Biochemist: The target is a 4-fold beta flower domain-containing protein from a Chloroflexota bacterium.

Target sequence: MAKKKRKERPGYIWNTYGDWCATLVDGHIWDLRGNWIGWIDENRDVYKADGEWIGTLSRDMRILRKRTARSRALQEHIPETPPKPELPARATLPPSFAELTYSEIDVLEEDPQAFQRISDLKKDMD

Starting minibinder sequence: SPKDLTPEELKEAAREIVREFMREKGNRPLSKAELDELFARLVKAADGEEEIANIMVEVMDEMLQ

Predicted complex (target, then binder):
Amino acid sequence: MAKKKRKERPGYIWNTYGDWCATLVDGHIWDLRGNWIGWIDENRDVYKADGEWIGTLSRDMRILRKRTARSRALQEHIPETPPKPELPARATLPPSFAELTYSEIDVLEEDPQAFQRISDLKKDMD
Amino acid sequence: SPKDLTPEELKEAAREIVREFMREKGNRPLSKAELDELFARLVKAADGEEEIANIMVEVMDEMLQ
């Protein structure tokens, strides 16, 4: 019989407007064209391909940060670009999103180019 | 020092800052610019401590939203 594969369902990353912004597979983030653009860690903290932290992936699959959040040093341990997985051509319908408070920022709403922007931060910047 | 305060003491200090700010503005709904000004005052009161600033700024969510 064909060998059993571990299934990893894709996650759809949204902004608050309900736009499909990226796809999450096995902790790695892909843009809609299939380019690897970042990853999440075990705390659901979101990193760009250059190691810049941009926020935390919420339960409703938005990238959120606190308005008080400070810049962080670039992550030193950047994973190797994984092989491109099978990516969906379309997202599902977006969920209903909880209203954000003043202290919460939707990163991709505030800066739609967040993943494309090359960081000028340093690894030991405080 | 804010570092010596409990989270509840920090929240109460933040509430006092918000109440004073609201009185200064005539107790009217705040504009976005005024919310940003109040935010800056709370961050300043947190004395550069991100965790303390988060605790204090969350009071804006409780009182103004």

All structures and outcomes here are computed predictions, and none has been measured.

What happens with binder mutations E50W and D61F?

Structural biologist: Binder Glu50 rests against target Arg70, while Asp61 hydrogen-bonds to the target's Thr101, Tyr102 and Ser103. The pair is predicted to be strongly deleterious. No reliable binding pose emerges, perhaps because phenylalanine cannot replace those hydrogen bonds, though either mutation could be responsible.

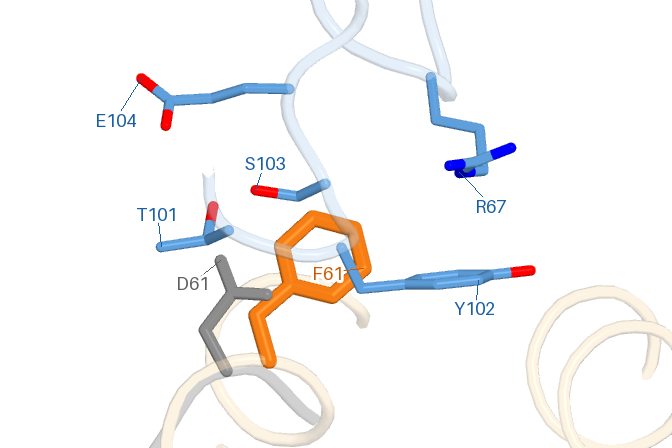
D61F overlaid on the earlier pose near target Thr101, Tyr102 and Ser103, with the old side chain gray, the new one orange and target residues blue. Each close-up shows one of several predicted models, with close polar atoms joined by dashes; only those that persist from model to model count as bonds in the text.

Biochemist: What about D36N, A53S and V57T?

Structural biologist: Binder Asp36 hydrogen-bonds to target Tyr102, and Ala53 and Val57 sit against target Thr68. This variant is a far poorer predicted binder. Its placement is uncertain; the new hydroxyls may disfavor packing, or the lost charge may matter.

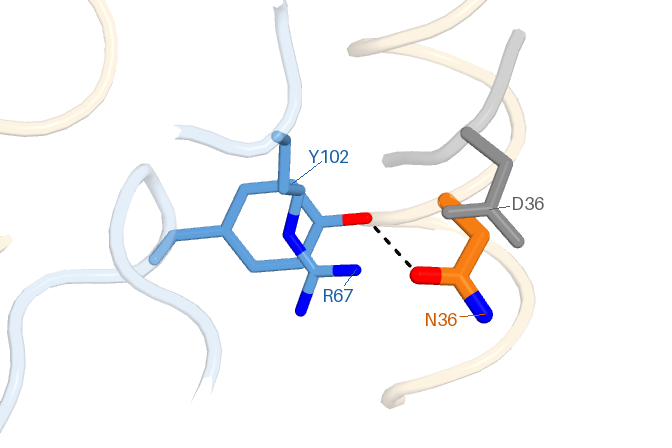
D36N beside target Arg67 and Tyr102.

Biochemist: And L35V with F39E?

Structural biologist: Both original residues touch target Tyr102, and binder Phe39 also meets the target's Arg67 and Thr68. The mutations are expected to hurt badly. The binder has no convincing pose, plausibly because a shorter side chain and a carboxylate remove hydrophobic surface.

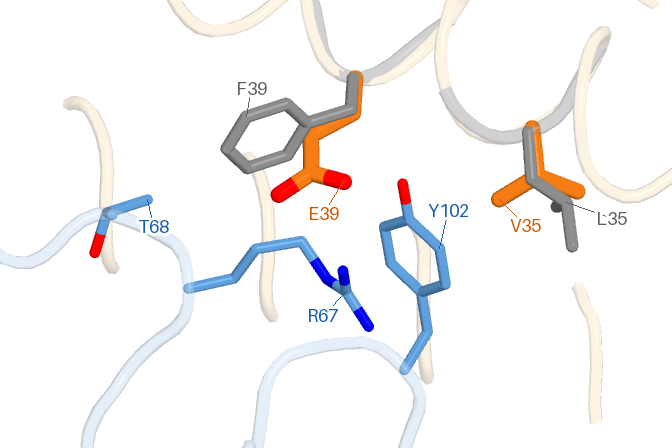
F39E and L35V on the earlier pose, with target Arg67, Thr68 and Tyr102.

Biochemist: How do F39Y and Q65M fare?

Structural biologist: Binder Phe39 has those same partners, and Gln65 lies against target Thr101. The predicted effect is strongly deleterious. Without a dependable complex, I cannot separate the added hydroxyl from the terminal change.

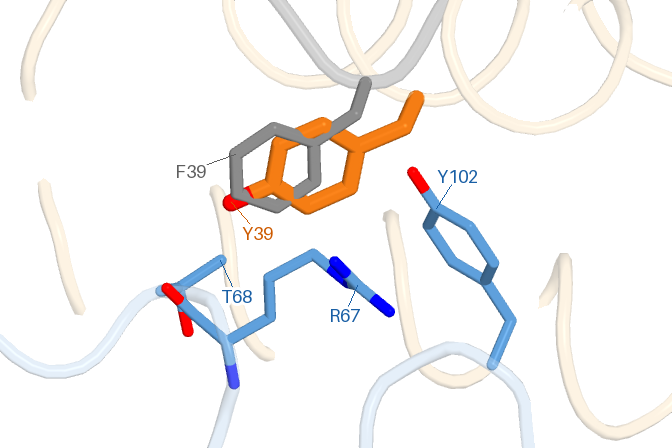
F39Y near target Arg67, Thr68 and Tyr102.

Biochemist: What do E50M, N54S and E58P do?

Structural biologist: Binder Glu50 contacts target Arg70; Asn54 touches target Lys66, with which Glu58 forms a salt bridge. The combination is predicted to be neutral, so the start remains the running best. Met50 meets the target's Thr68 and Arg70, Ser54 grazes that threonine, and Pro58 makes no lasting contact. The salt bridge seems dispensable, unless the new packing offsets its loss.

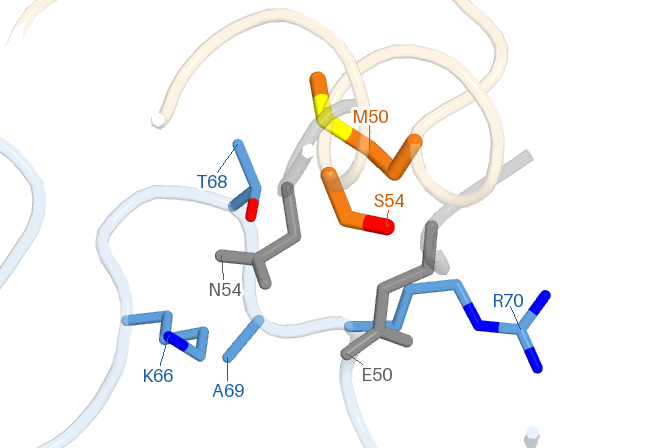
E50M and N54S with target Lys66, Thr68, Ala69 and Arg70.

Biochemist: And M60V alone?

Structural biologist: Binder Met60 leans on target Tyr102. In this sequence, valine is expected to hurt greatly. No clear pose remains, suggesting that the shorter, branched side chain fits poorly with the present neighbors.

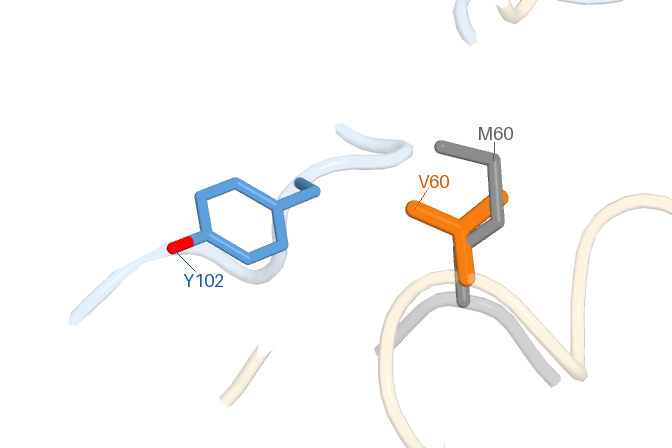
M60V beside target Tyr102.

Biochemist: What about L35K and N54E?

Structural biologist: Binder Leu35 touches target Tyr102, and Asn54 touches target Lys66. This is a better predicted binder and becomes the running best. Lys35 keeps the tyrosine contact, while Glu54 only brushes the target's Lys66 and Thr68. Lysine's hydrocarbon stem may substitute for leucine, and glutamate may suit the basic target loop, but neither effect is isolated.

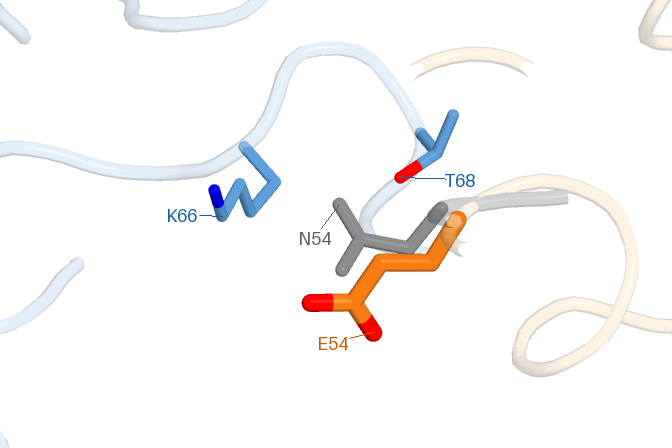
N54E near target Lys66 and Thr68.

Biochemist: From there, what of F39D, E50Y and M60I?

Structural biologist: Binder Phe39 contacts the target's Arg67, Thr68 and Tyr102, Glu50 its Ala69 and Arg70, and Met60 its Tyr102. Together the mutations are predicted to be highly deleterious. The binder cannot be placed reliably. Trading an aromatic ring for a small acid is one plausible cause.

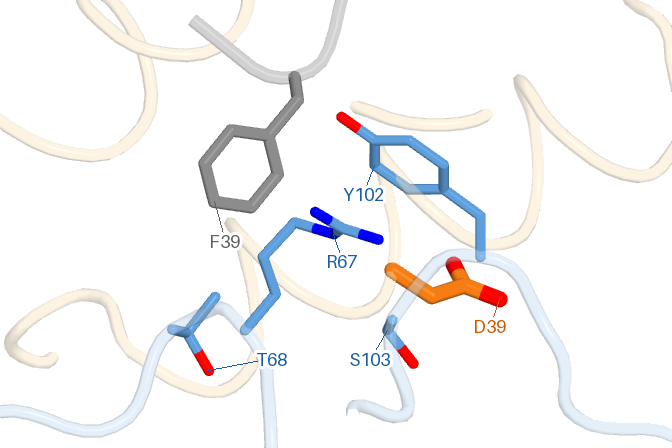
F39D on the earlier pose, among target Arg67, Thr68, Tyr102 and Ser103.

Biochemist: Suppose F39Y comes with E50R?

Structural biologist: The old residues have the contacts just described, and this pair is expected to hurt. Tyr39 keeps the ring's partners. Arg50 hydrogen-bonds to the target backbone at Thr68 and Ala69 but puts positive charge near target Arg70, which loses its hydrogen bond to the binder's Gly48 backbone. Repulsion may contribute, as may the tyrosine hydroxyl.

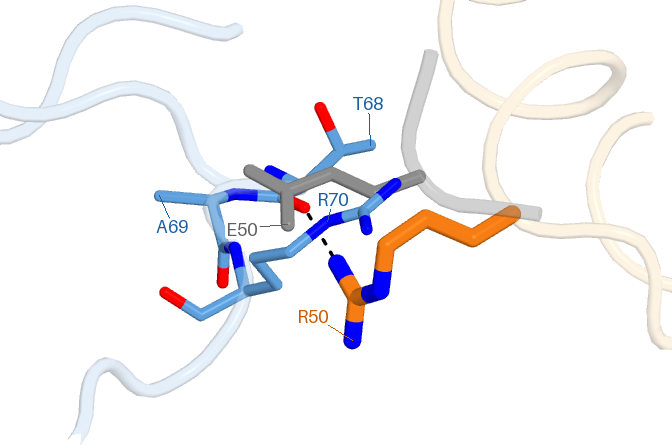
E50R with target Thr68, Ala69 and Arg70.

Biochemist: How about K32W, E50T and A53Y?

Structural biologist: Binder Lys32 touches target Tyr102 and lies near the like charge of target Arg67. Glu50 meets the target's Ala69 and Arg70, and Ala53 its Thr68. The result is a much poorer predicted binder. It lacks a trustworthy pose, possibly because the large aromatic rings crowd the interface.

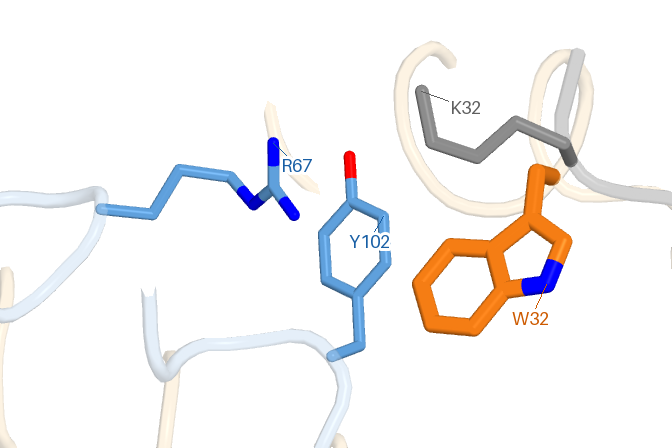
K32W on the earlier pose, near target Arg67 and Tyr102.

Biochemist: And D36F, F39I and E54K?

Structural biologist: Binder Asp36 hydrogen-bonds to target Tyr102, Phe39 lies against the target's Arg67, Thr68 and Tyr102, and Glu54 skims its Lys66 and Thr68. These mutations are expected to hurt severely. No credible complex appears. The lost hydrogen bond, missing ring at 39 and positive charge near a basic loop are all candidates.

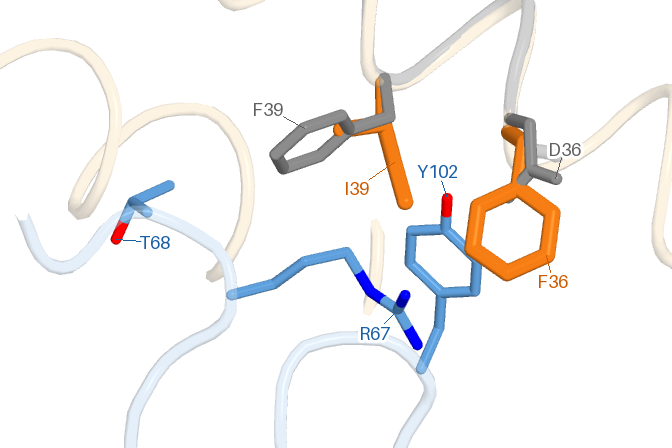
F39I and D36F on the earlier pose, with target Arg67, Thr68 and Tyr102.

Biochemist: What does P7L do?

Structural biologist: Pro7, in the binder's first helix, has no persistent target contact. The mutation is predicted to be neutral and is not kept here. Leucine makes no steady contact either, which probably explains the result.

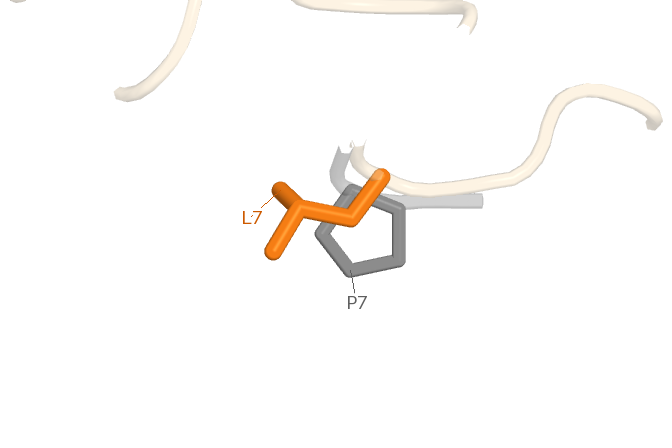
P7L, with no target residue close enough to draw.

Biochemist: And D61L?

Structural biologist: Asp61, in the binder's third helix, hydrogen-bonds to the target's Thr101 and Ser103, including the serine's backbone. Leucine is predicted to be strongly deleterious. The pose becomes uncertain with this mutation alone, suggesting that the loop needs a hydrogen-bond acceptor that a similarly shaped hydrocarbon cannot supply.

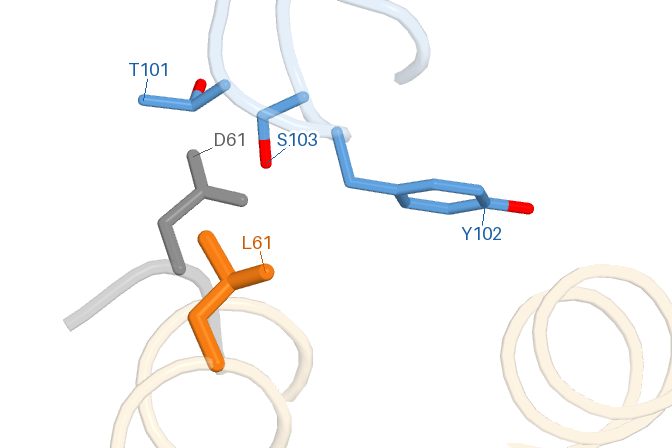
D61L beside target Thr101, Tyr102 and Ser103.

Biochemist: What does M60V do in the running best?

Structural biologist: Binder Met60 still rests on target Tyr102. Here the mutation is predicted to be beneficial, and it carries forward. Val60 retains that contact, binder Leu38 joins it, and the Lys35 backbone hydrogen-bonds to the tyrosine. Binder Asp36 trades its tyrosine hydrogen bond for a salt bridge with target Arg67, while Lys32 leaves both target residues. The earlier M60V variant lacks only L35K and N54E, so one or both apparently permit this rearrangement.

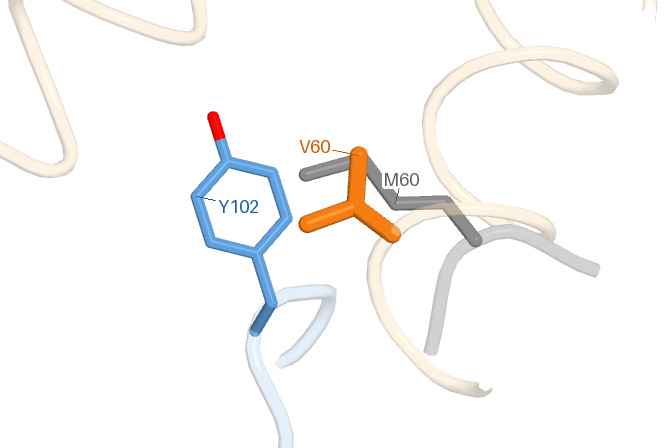
M60V with target Tyr102.

Biochemist: How does L64I fare?

Structural biologist: Leu64, in the binder's tail, only grazes target Tyr102. Isoleucine gives a far poorer predicted binder. It has no steady contact, although binder Glu58 gains a salt bridge to target Lys66 and Asp61 a hydrogen bond to target Thr101. The contacts don't explain so large a loss.

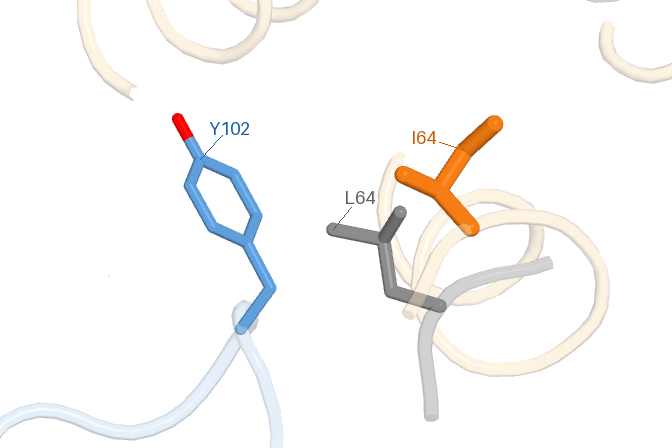
L64I near target Tyr102.

Biochemist: And K35E?

Structural biologist: Binder Lys35 lies along target Tyr102 and hydrogen-bonds to it through the backbone. Reversing the charge is expected to hurt greatly. No pose is well supported; glutamate may offer too little hydrocarbon, or sit poorly beside binder Asp36.

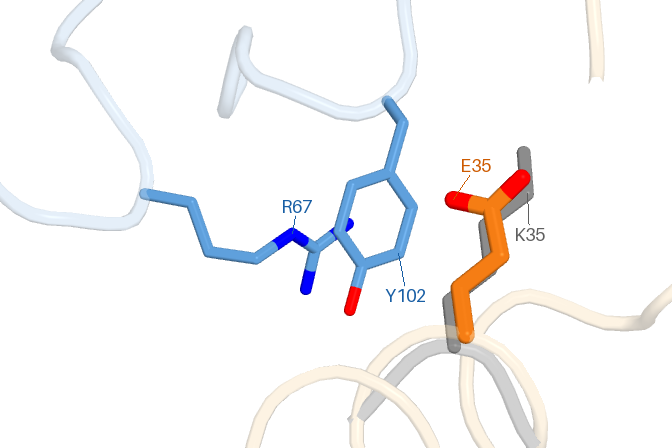
K35E on the earlier pose, near target Arg67 and Tyr102.

Biochemist: What about E50Q, V60T and D61E?

Structural biologist: Binder Glu50 forms a salt bridge with target Arg70, Val60 touches target Tyr102, and Asp61 hydrogen-bonds to the target's Tyr102 and Ser103. The set is predicted to be highly deleterious. Placement is unreliable. Glutamate may be too long at 61, or threonine too polar at 60, but their effects are not separated.

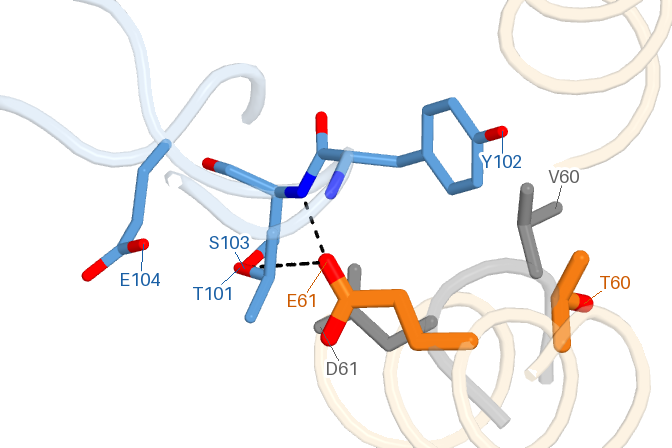
D61E and V60T with target Thr101, Tyr102, Ser103 and Glu104.

Biochemist: And E54L?

Structural biologist: Binder Glu54 now sits against target Thr68. Leucine makes a poorer predicted binder. It touches the same threonine, so the loss may reflect removing negative charge near the basic loop.

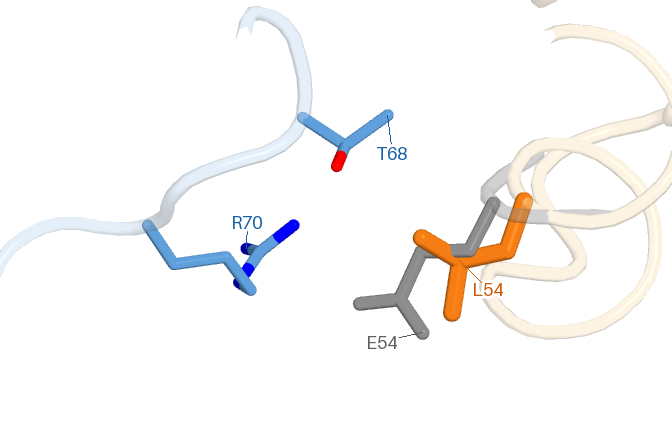
E54L near target Thr68 and Arg70.

Biochemist: What happens with P7L, K32L and E50Q?

Structural biologist: Binder Pro7 has no steady contact, while Lys32 and Glu50 form salt bridges with the target's Glu110 and Arg70, respectively. The combination is expected to help and becomes the running best. Leu7 stays out of the interface, Leu32 meets target Glu109, and Gln50 hydrogen-bonds to the target's Thr68 backbone while still touching Arg70. These contacts may outweigh the lost salt bridges, though no single mutation can be credited.

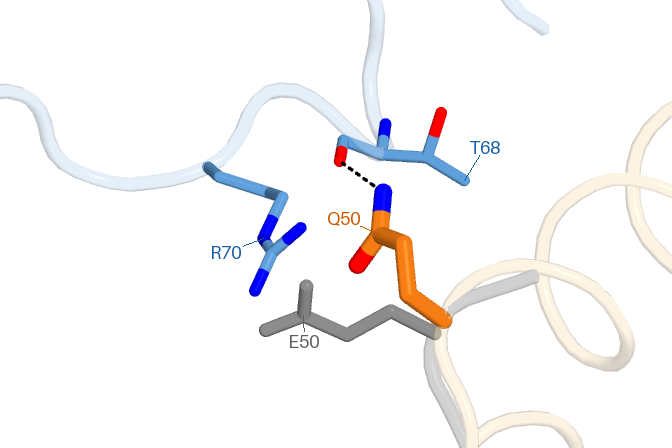
E50Q with target Thr68 and Arg70.

Biochemist: Which design is best overall?

Structural biologist: That one, a far better predicted binder than the start, with a confidently modelled interface. It carries P7L, K32L, L35K, E50Q, N54E and M60V.

Final sequence: SPKDLTLEELKEAAREIVREFMREKGNRPLSLAEKDELFARLVKAADGEQEIAEIMVEVVDEMLQ

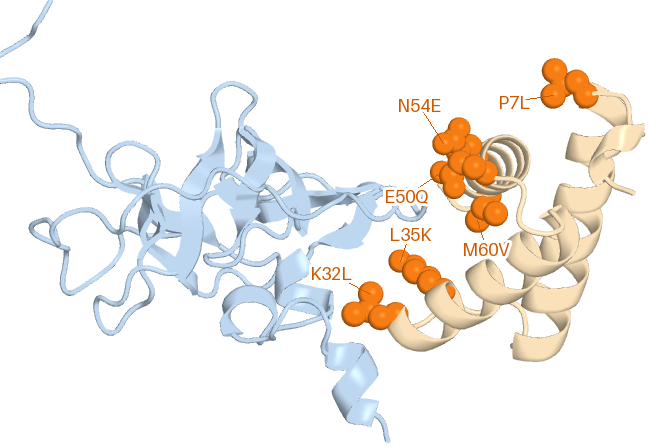
The final complex, with the target pale blue, the binder pale orange and side chains that differ from the start as orange spheres.

Biochemist: What does this target want from a binder?

Structural biologist: The predictions favor the binder's second and third helices engaging the target loops around Thr68 and Tyr102. Binder Lys35, Leu38, Val57 and Val60 surround the tyrosine with hydrocarbon, although valine at 60 is favored only once Lys35 and Glu54 are present. Phe39 spans both loops, and every variant replacing it fares worse, always alongside other mutations.

Among polar binder residues, the clearest preference is for Asp61, a short acceptor facing target Ser103 and the neighboring backbone. Asp36 pairs with target Arg67, and glutamate is preferred to leucine at 54. At the edges, the best design has a neutral hydrogen-bonding Gln50 and a nonpolar Leu32.

The predictions argue against leucine at 61, glutamate at 35 and isoleucine at 64 and, less directly, against positive charge at 50 or bulky rings at 32 and 53. They also favor retrying a mutation after other interface positions change, since its effect can reverse.